# Questions at an Interface: A Minibinder Meets a TIM Barrel Protein

The target is a xylose isomerase-like TIM barrel domain-containing protein from Bacteria. Its chosen site poses a mixed chemical problem: greasy phenylalanines and prolines sit among acidic and basic side chains, so a binder must offer oil in some places and the right charge in others.

The structures here, and every verdict on binding, are computed, not measured.

Target sequence: MASPRRFRLGTTSFIVPDHIIPNVIRLGPFFDEIELLVFESFPLDVLPSKADVKTLLSLAGDLNLTYNIHLPTDVSLSDESSRKRRAATDTLLRVMDRFDPLTPSTHTLHLEIPLSIRQDMENRKKREEWVNTTREGLAGFLSRLPDPSIISVETLDYPFRYMEPLIKEFHLSVCLDAGHQIRHGHDLFQTFETHRSRIPLIHLHGVDGSGPEKKDHKALDLLSQEEILKILRVLENFRGVVSLEVFNLENLTRSLSVLSRYFQNIPVDVQ

Starting binder sequence: MVDRDEALLVMLFLSRLIFLMRFDDPDDVAEYLGLMDELEDFIDALKDSDDPEDKELLEQLEEKRERFQEAQRRHRRRRRR

Here is the predicted structure of the unmutated complex.
Amino acid sequence: MASPRRFRLGTTSFIVPDHIIPNVIRLGPFFDEIELLVFESFPLDVLPSKADVKTLLSLAGDLNLTYNIHLPTDVSLSDESSRKRRAATDTLLRVMDRFDPLTPSTHTLHLEIPLSIRQDMENRKKREEWVNTTREGLAGFLSRLPDPSIISVETLDYPFRYMEPLIKEFHLSVCLDAGHQIRHGHDLFQTFETHRSRIPLIHLHGVDGSGPEKKDHKALDLLSQEEILKILRVLENFRGVVSLEVFNLENLTRSLSVLSRYFQNIPVDVQ
Amino acid sequence: MVDRDEALLVMLFLSRLIFLMRFDDPDDVAEYLGLMDELEDFIDALKDSDDPEDKELLEQLEEKRERFQEAQRRHRRRRRR
């Protein structure tokens, strides 16, 4: 009944409550790729040293492992201040340069919607200002890169169509976060089909809808059967990387158990 | 005599909680209250030191405390009615 797995399977560098290298050592034997998480750009406590990067490169060779990078989210290419947008560019480039020896498959970038726009999304003028400001930030950042397709813009809480003109203009890739799509009621399959040729990475996680607010980055077994079927429809022919974006061993183990019902070659004992 | 590796782990765990934006989840509240207590203990242990490395670590710990508190304030402003 389980189908051949055609995608590469990964998870995060924060499954056990420890630094990046211990997580890679613990989890790397079981996965094809590890999402290296850079939560914040300052202090640089989550950014591995040059010596740590050499260790990660050695682990990649030993374990036949690849990496992708989640860029920090405490800087913004959409900041209203041009000075802060330039500082964001410098920060993002510094993080990317540190990881460059690992040849990451992609770099996941958030393009955040400002709170003022989130509270008044019907205001076309404010939306257009946000898109234009983001365009300026992206132009500055991407002009420093030889290939903009190594940047994957993640689908977040807002309708992704707001960023689609910029994706097309700059030839960016897309990180499709299925959990965000489900949590915020977006059409997961339609988003996948629209961007199919430019999705190297899918973030996968469950959504707990039992309380007054939905909570993502949970185990997949919290999703309804209907929600699981929507995910399976996307994954059936996907050949990129699927990263289980969860942050503890319990949620990882439960999520792997769900995937193992539908796909062959899923690691179910990652202890 | 502060364990620098342990202090860096506390800061990393707080960064994860900022990333997840789950400041009112009961399980996460208990965790971050413990982490903030540890953070304050590290700050108290370092604040009178003349060692340049201790002063640098202290600045990082104080910055993380402020970033976490600001993220909490921002989260409360984002809650809808």

The binder is a minibinder of 81 residues. Its first helix lays Leu12, Phe13 and Phe19 on target residues such as Phe14 and Phe39. The loop after it lies near target Glu213 and Lys215, and its third helix sets Lys64 and Arg67 near target Glu40, Phe42 and Asp74. Each mutant below is compared with the reference, the best design so far.

## The third helix and the first loop

Binder Gln60, on the third helix, packs against target Pro43. Could you advise whether p.Gln60Glu weakens or strengthens the binder's predicted grip on the target?

Weakens it, by a large margin in the prediction. The model no longer places the binder with confidence, so there are no new contacts to read. Perhaps a charged group suits the greasy proline less well than neutral Gln. The reference stays as it was.

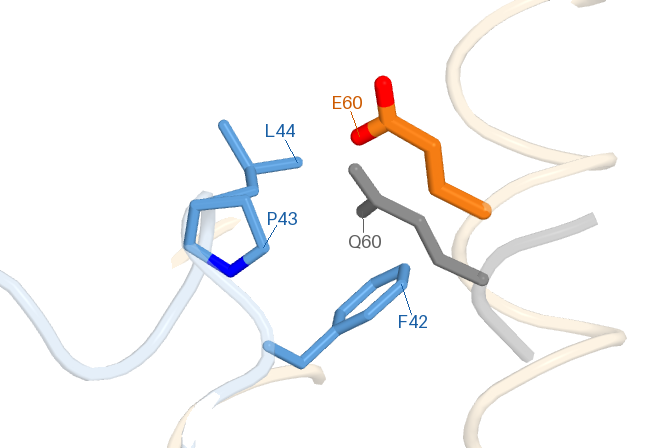
Close-up of p.Gln60Glu with target Phe42, Pro43 and Leu44; the old side chain is gray, the new one orange and the target's residues blue. Each close-up shows one of several predicted models, with close polar atoms joined by dashes; the description keeps to bonds found in a majority of the models.

In the loop, binder Asp24 lies close to target Glu213, which is also negative. True or false: p.Asp24Asn would boost the binder's predicted affinity for the target.

True; predicted affinity goes up, plainly. Asn24 hydrogen-bonds to target Arg183 and to the backbone of Asp216, and packs on Lys215. Nearby, binder Phe19 gains His110 and Phe23 gains His180, though Asp25 gives up its packing on Lys215. Removing a negative charge near Glu213 likely helps. This mutant becomes the reference.

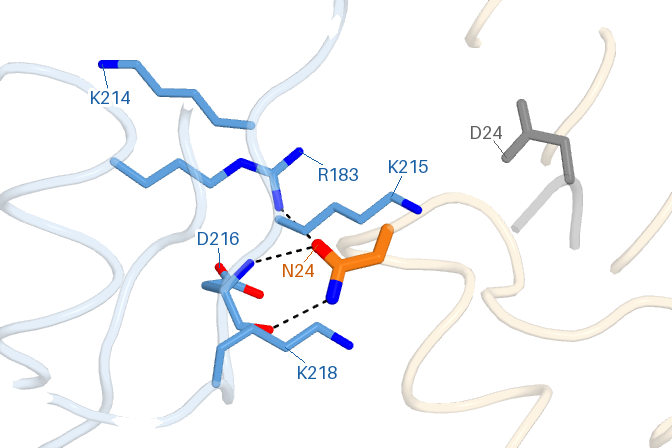
Close-up of p.Asp24Asn, the old binder laid onto the new pose, with target Arg183, Lys214, Lys215, Asp216 and Lys218.

## Along the first helix and across to the third

Binder Arg4, near the start of the first helix, forms a salt bridge with target Asp45. What is the expected binding outcome of p.Arg4His?

Probably diminished binding. His4 finds no steady partner on the target, and binder Phe19 loses its packing on His110. The likely reason is charge: His is mostly neutral at ordinary pH and pairs less dependably with an acid. The mutation is not kept.

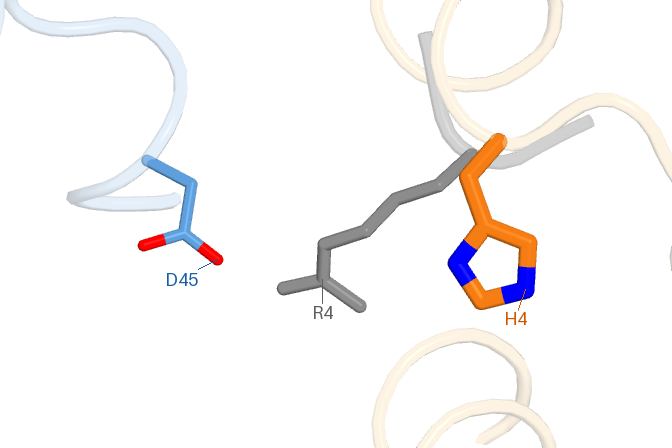
Close-up of p.Arg4His with target Asp45.

The next mutant carries three mutations: p.Asp5Asn, p.Gln60Arg and p.Glu63Phe. In the reference, Asp5 only grazes target His19, Gln60 packs on Phe42 and Pro43, and Glu63 packs on Phe42. Predict the direction in which the trio shifts affinity for the target.

Downward; affinity likely drops a long way. No reliable placement survives, so the contacts can't show which mutation is to blame. The reference is unchanged.

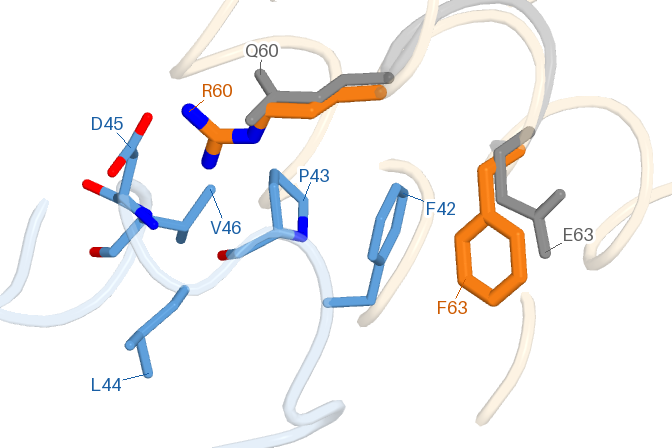
Close-up of p.Gln60Arg and p.Glu63Phe, the mutant laid onto the earlier design's pose, with target Phe42, Pro43, Leu44, Asp45 and Val46.

Binder Ser15, midway along the first helix, hydrogen-bonds to target Glu40 and packs against it. Does p.Ser15Tyr weaken or strengthen predicted binding to the target?

Weakens, and severely. The modelled complex loses its confident arrangement. Tyr is far larger than Ser, so crowding is a reasonable guess, but no new contact confirms it. Ser15 stays.

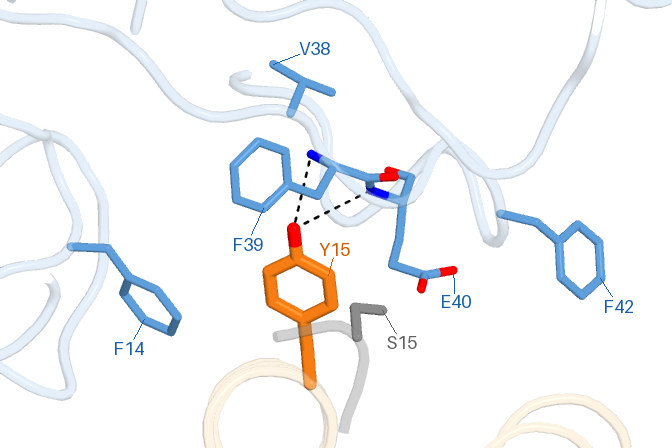
Close-up of p.Ser15Tyr with target Phe14, Val38, Phe39, Glu40 and Phe42.

Now take p.Leu9Met, p.Arg22Tyr and p.Arg81Lys together. Leu9 packs on target Asp18 and His19, Arg22 packs on and forms a salt bridge with Glu112, and Arg81, at the tail, packs on Gln119. Does this mutant grip the target more weakly or more strongly, as predicted?

Much more weakly. The pose is again uncertain. Tyr22 cannot supply the positive charge that pairs with Glu112, which may matter, but the three mutations are not separated. None is carried forward.

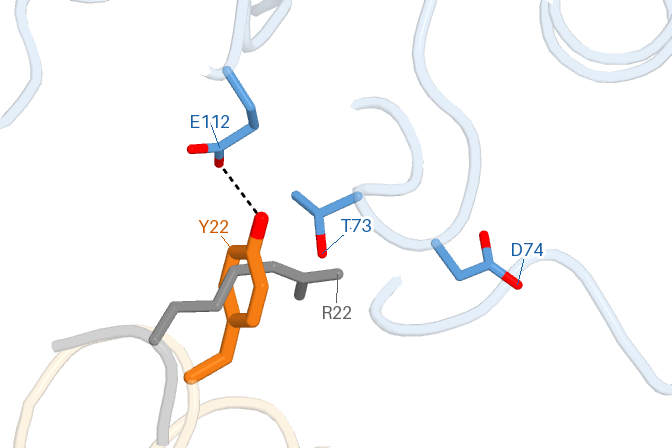
Close-up of p.Arg22Tyr with target Thr73, Asp74 and Glu112.

Another triple mutant combines p.Leu9Asn, p.Asp25Glu and p.Gln60Tyr. Leu9 still packs on target Asp18 and His19, Asp25 sits near the like-charged Glu213, and Gln60 packs on Phe42 and Pro43. True or false: these mutations would boost the predicted affinity for the target.

False; predicted affinity goes down, and far. With no dependable pose, the contacts don't explain the drop. One thing is clear from the chemistry: Glu25 keeps the negative charge near Glu213. The reference holds.

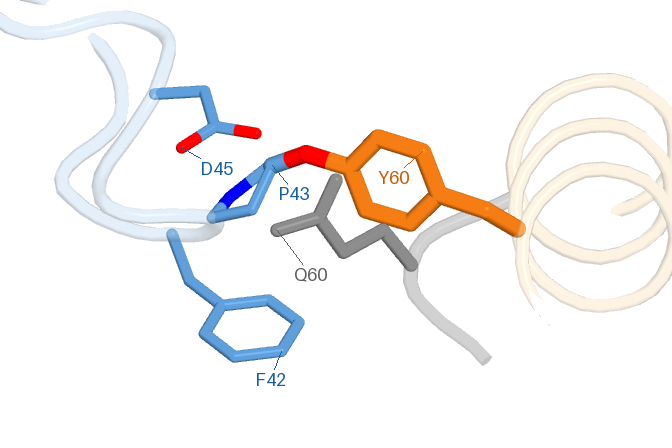
Close-up of p.Gln60Tyr with target Phe42, Pro43 and Asp45.

## The basic side chains of the third helix

Binder Arg67 packs on target Phe42 and forms a salt bridge with Asp74. What is the expected binding outcome of p.Arg67Lys, which keeps the positive charge?

Probably greatly diminished binding. The prediction gives no trustworthy pose. Since the charge is preserved, charge alone seems not to be enough; the larger head group of Arg may suit this spot better. Arg67 remains in the reference.

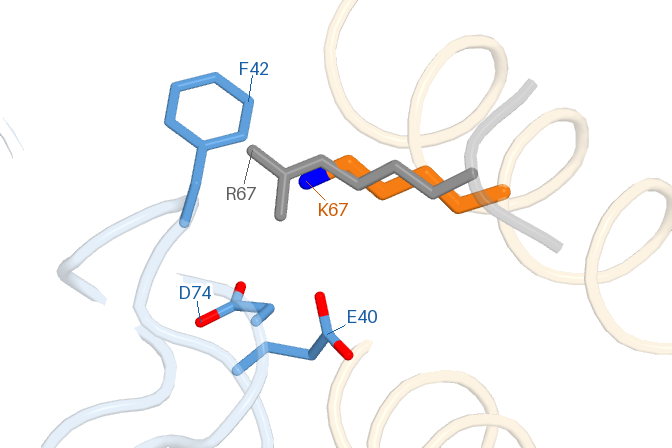
Close-up of p.Arg67Lys with target Glu40, Phe42 and Asp74.

Binder Lys64 forms a salt bridge with target Glu40 and hydrogen-bonds to the backbone of Phe42. Predict the direction in which p.Lys64Met shifts affinity for the target.

Downward; affinity likely drops. Met64 packs on Phe42, and binder Arg22 picks up a salt bridge with Glu40. But Arg4 loses Asp45, Ser15 loses its hydrogen bond to Glu40, and Phe19 loses His110. An uncharged Met cannot replace the lysine's pairing with Glu40, a likely part of the cost. The mutation is dropped.

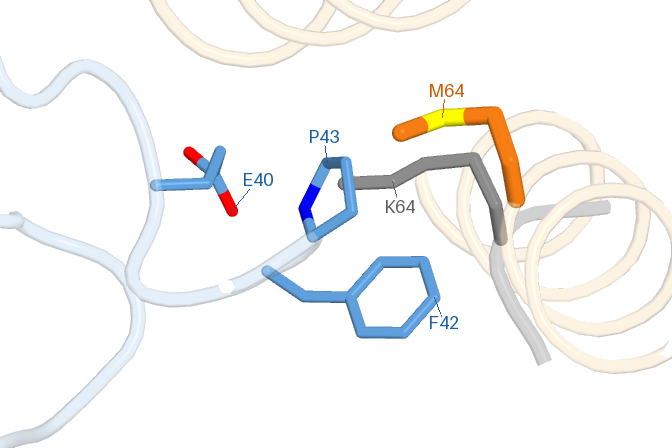
Close-up of p.Lys64Met with target Glu40, Phe42 and Pro43.

## Where the first helix runs into the loop

Consider p.Met11Gly, p.Phe23Gln and p.Gln60Trp in one mutant. Met11 packs on target Pro43; Phe23 packs on His180 and His217, while its backbone hydrogen-bonds to Arg183; Gln60 packs on Phe42 and Pro43. Does the set weaken or strengthen predicted binding?

Weakens, by a wide margin. The pose is not confident. Gly11 and Gln23 both remove greasy surface, which may contribute, though the share of each mutation is unknown. The reference is kept.

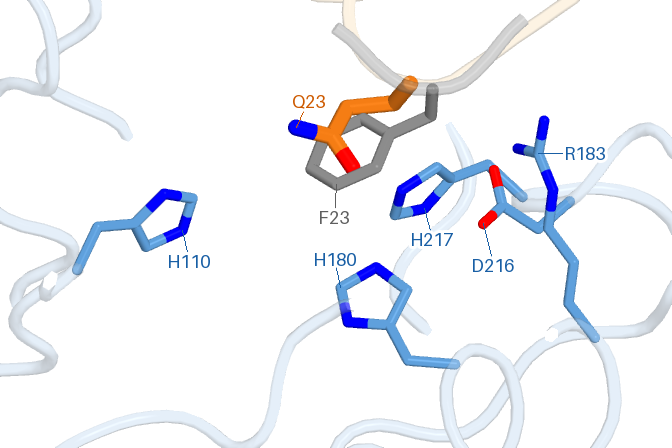
Close-up of p.Phe23Gln with target His110, His180, Arg183, Asp216 and His217.

The next mutant joins p.Arg16Gly, p.Asn24Gly and p.Asp25Ser. Arg16 packs on target Phe14 and Phe39; Asn24 holds Arg183, Lys215 and the backbone of Asp216; Asp25 sits near Glu213. Could you say whether this mutant's predicted grip is weaker or stronger?

Stronger, by a large margin. Ser25 hydrogen-bonds to Arg183 and Asp216 and packs on Lys215, while the backbone of Gly24 still reaches Arg183. Gly16 hardly meets Phe14 or Phe39. Phe23 trades His180 for Thr73 and His110. Removing the negative charge near Glu213 may help, but the gain belongs to the trio. All three mutations enter the new reference.

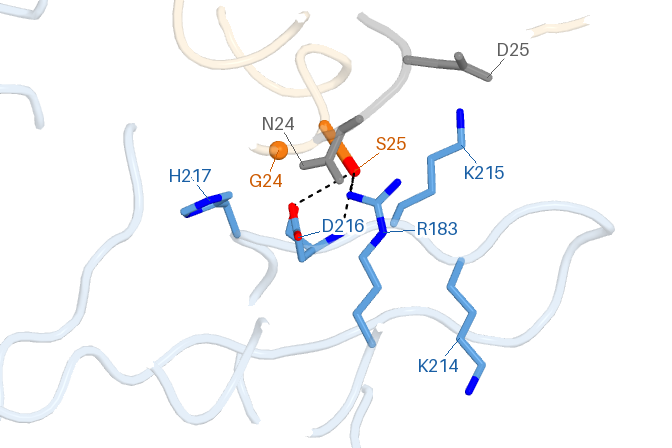
Close-up of p.Asp25Ser and p.Asn24Gly, the old binder laid onto the new pose, with target Arg183, Lys214, Lys215, Asp216 and His217.

From this reference, p.Phe13Ile, p.Gly24Asp and p.Arg67Lys are made together. Phe13 packs on target Phe14 and Pro17, the backbone of Gly24 hydrogen-bonds to Arg183, and Arg67 packs on Phe42 and pairs with Asp74. True or false: the mutant would have higher predicted affinity.

False; predicted affinity falls steeply. The pose shifts. Ile13 keeps Pro17 but not Phe14, Asp24 again sits near Glu213, and Lys67 pairs with Glu40 instead of Asp74. Arg4 also loses Asp45. The returned like-charge clash is one plausible cause among several. The reference stands.

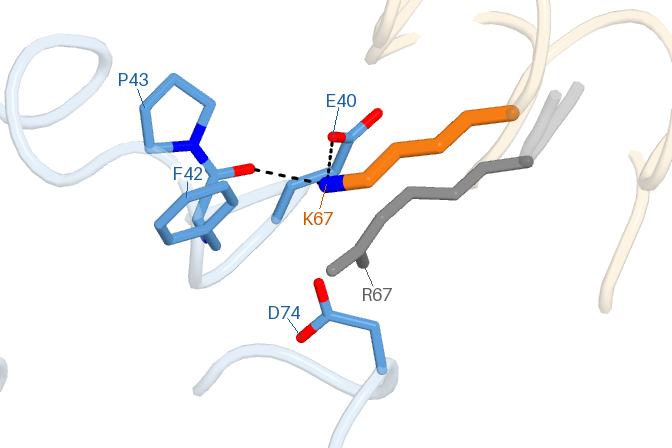
Close-up of p.Arg67Lys with target Glu40, Phe42, Pro43 and Asp74.

## The greasy face of the first helix

What is the expected binding outcome of p.Leu8Arg, p.Leu20Ser and p.Phe23Thr combined? Leu8 packs on target Asp45 and Val46, Leu20 on His217 and Phe247, and Phe23 on Thr73, His110 and Glu112, with its backbone hydrogen-bonded to His180.

Probably far poorer binding. Arg8 forms a salt bridge with Asp45, but Arg4 loses its own. Ser20 scarcely meets Phe247, and Thr23 hydrogen-bonds to His217 in place of the aromatic packing. Lost greasy contact is a likely factor, without isolating any one mutation. None is retained.

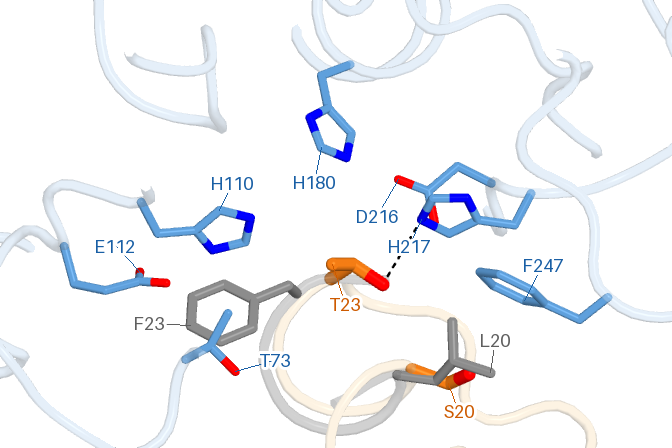
Close-up of p.Phe23Thr and p.Leu20Ser with target Thr73, His110, Glu112, His180, Asp216, His217 and Phe247.

Next come p.Leu8Pro, p.Met11Asn and p.Arg67Ala. Leu8 packs on target Asp45 and Val46, Met11 on Pro43, and Arg67 on Phe42 while pairing with Asp74. Predict the direction in which they shift affinity for the target.

Downward; affinity likely drops sharply. The pose moves. Pro8 just brushes His19, Asn11 packs on Leu44 and hydrogen-bonds to the backbone of Asp45, and Ala67 touches nothing steadily. Ala cannot pair with Asp74, which probably costs something, but the blame is shared. The reference is untouched.

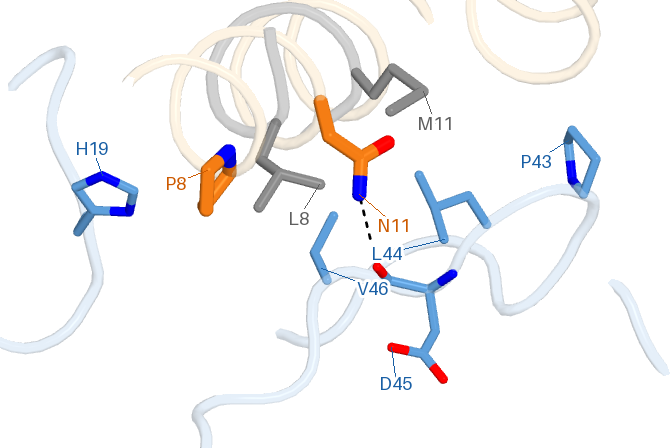
Close-up of p.Met11Asn and p.Leu8Pro with target His19, Pro43, Leu44, Asp45 and Val46.

Finally, p.Phe19Thr, p.Leu20Ile and p.Arg22Gln are combined. Phe19 packs on target Phe39, His70, Thr73 and His110; Leu20 on His217 and Phe247; Arg22 pairs with Glu112 and hydrogen-bonds to the backbone of Thr73. Does this weaken or strengthen predicted binding?

Weakens, and heavily. No confident pose remains. Thr19 loses aromatic bulk and Gln22 loses a positive charge; either may matter, but the mutant cannot say which. The reference survives.

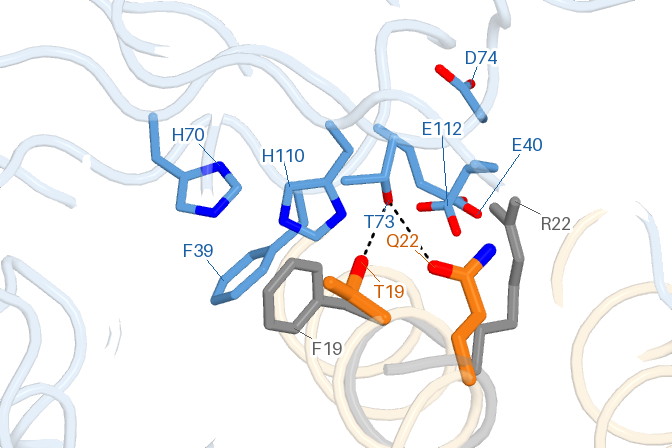
Close-up of p.Phe19Thr and p.Arg22Gln with target Phe39, Glu40, His70, Thr73, Asp74, His110 and Glu112.

The overall best is therefore the mutant that carries Gly16, Gly24 and Ser25, predicted to bind far better than the starting design.

Final binder sequence: MVDRDEALLVMLFLSGLIFLMRFGSPDDVAEYLGLMDELEDFIDALKDSDDPEDKELLEQLEEKRERFQEAQRRHRRRRRR

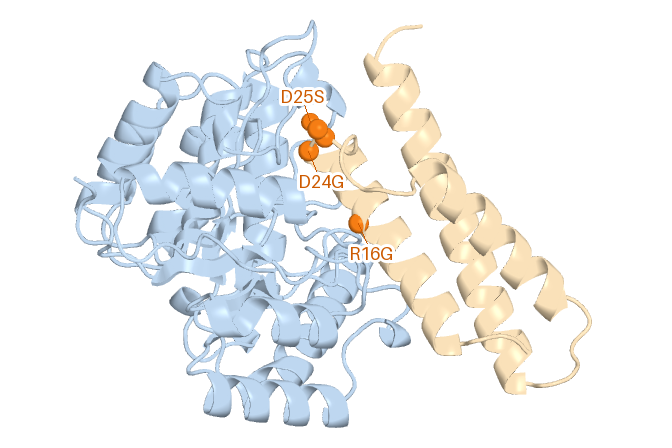
The whole final complex, with the target pale blue, the binder pale orange, and the side chains that differ from the start as orange spheres.

## What this target wants from a binder

The predictions favor a greasy first helix: Leu8, Leu9, Met11, Phe13, Phe19, Leu20 and Phe23 lie on the target's mixed surface, and every mutant that alters them fares much worse, though always with several mutations at once. Among them, Ser15 is best left small; Tyr alone is heavily penalized there.

They also favor basic side chains opposite the target's acids. Arg4 for Asp45 and Lys64 for Glu40 are each supported by a single mutation. Arg67, beside Phe42 and Asp74, seems to need to be Arg, since Lys alone fails. Arg22 facing Glu112 looks useful but is tested only in company. Gln60 is best kept: Glu alone fares badly, and Arg, Tyr and Trp fail in combinations.

In the loop, the predictions favor small, uncharged residues at 24 and 25, near Arg183, Lys215 and Asp216. Avoiding an acid at 24, close to Glu213, has the clearest support; the merits of Gly16, Gly24 and Ser25 remain bound together.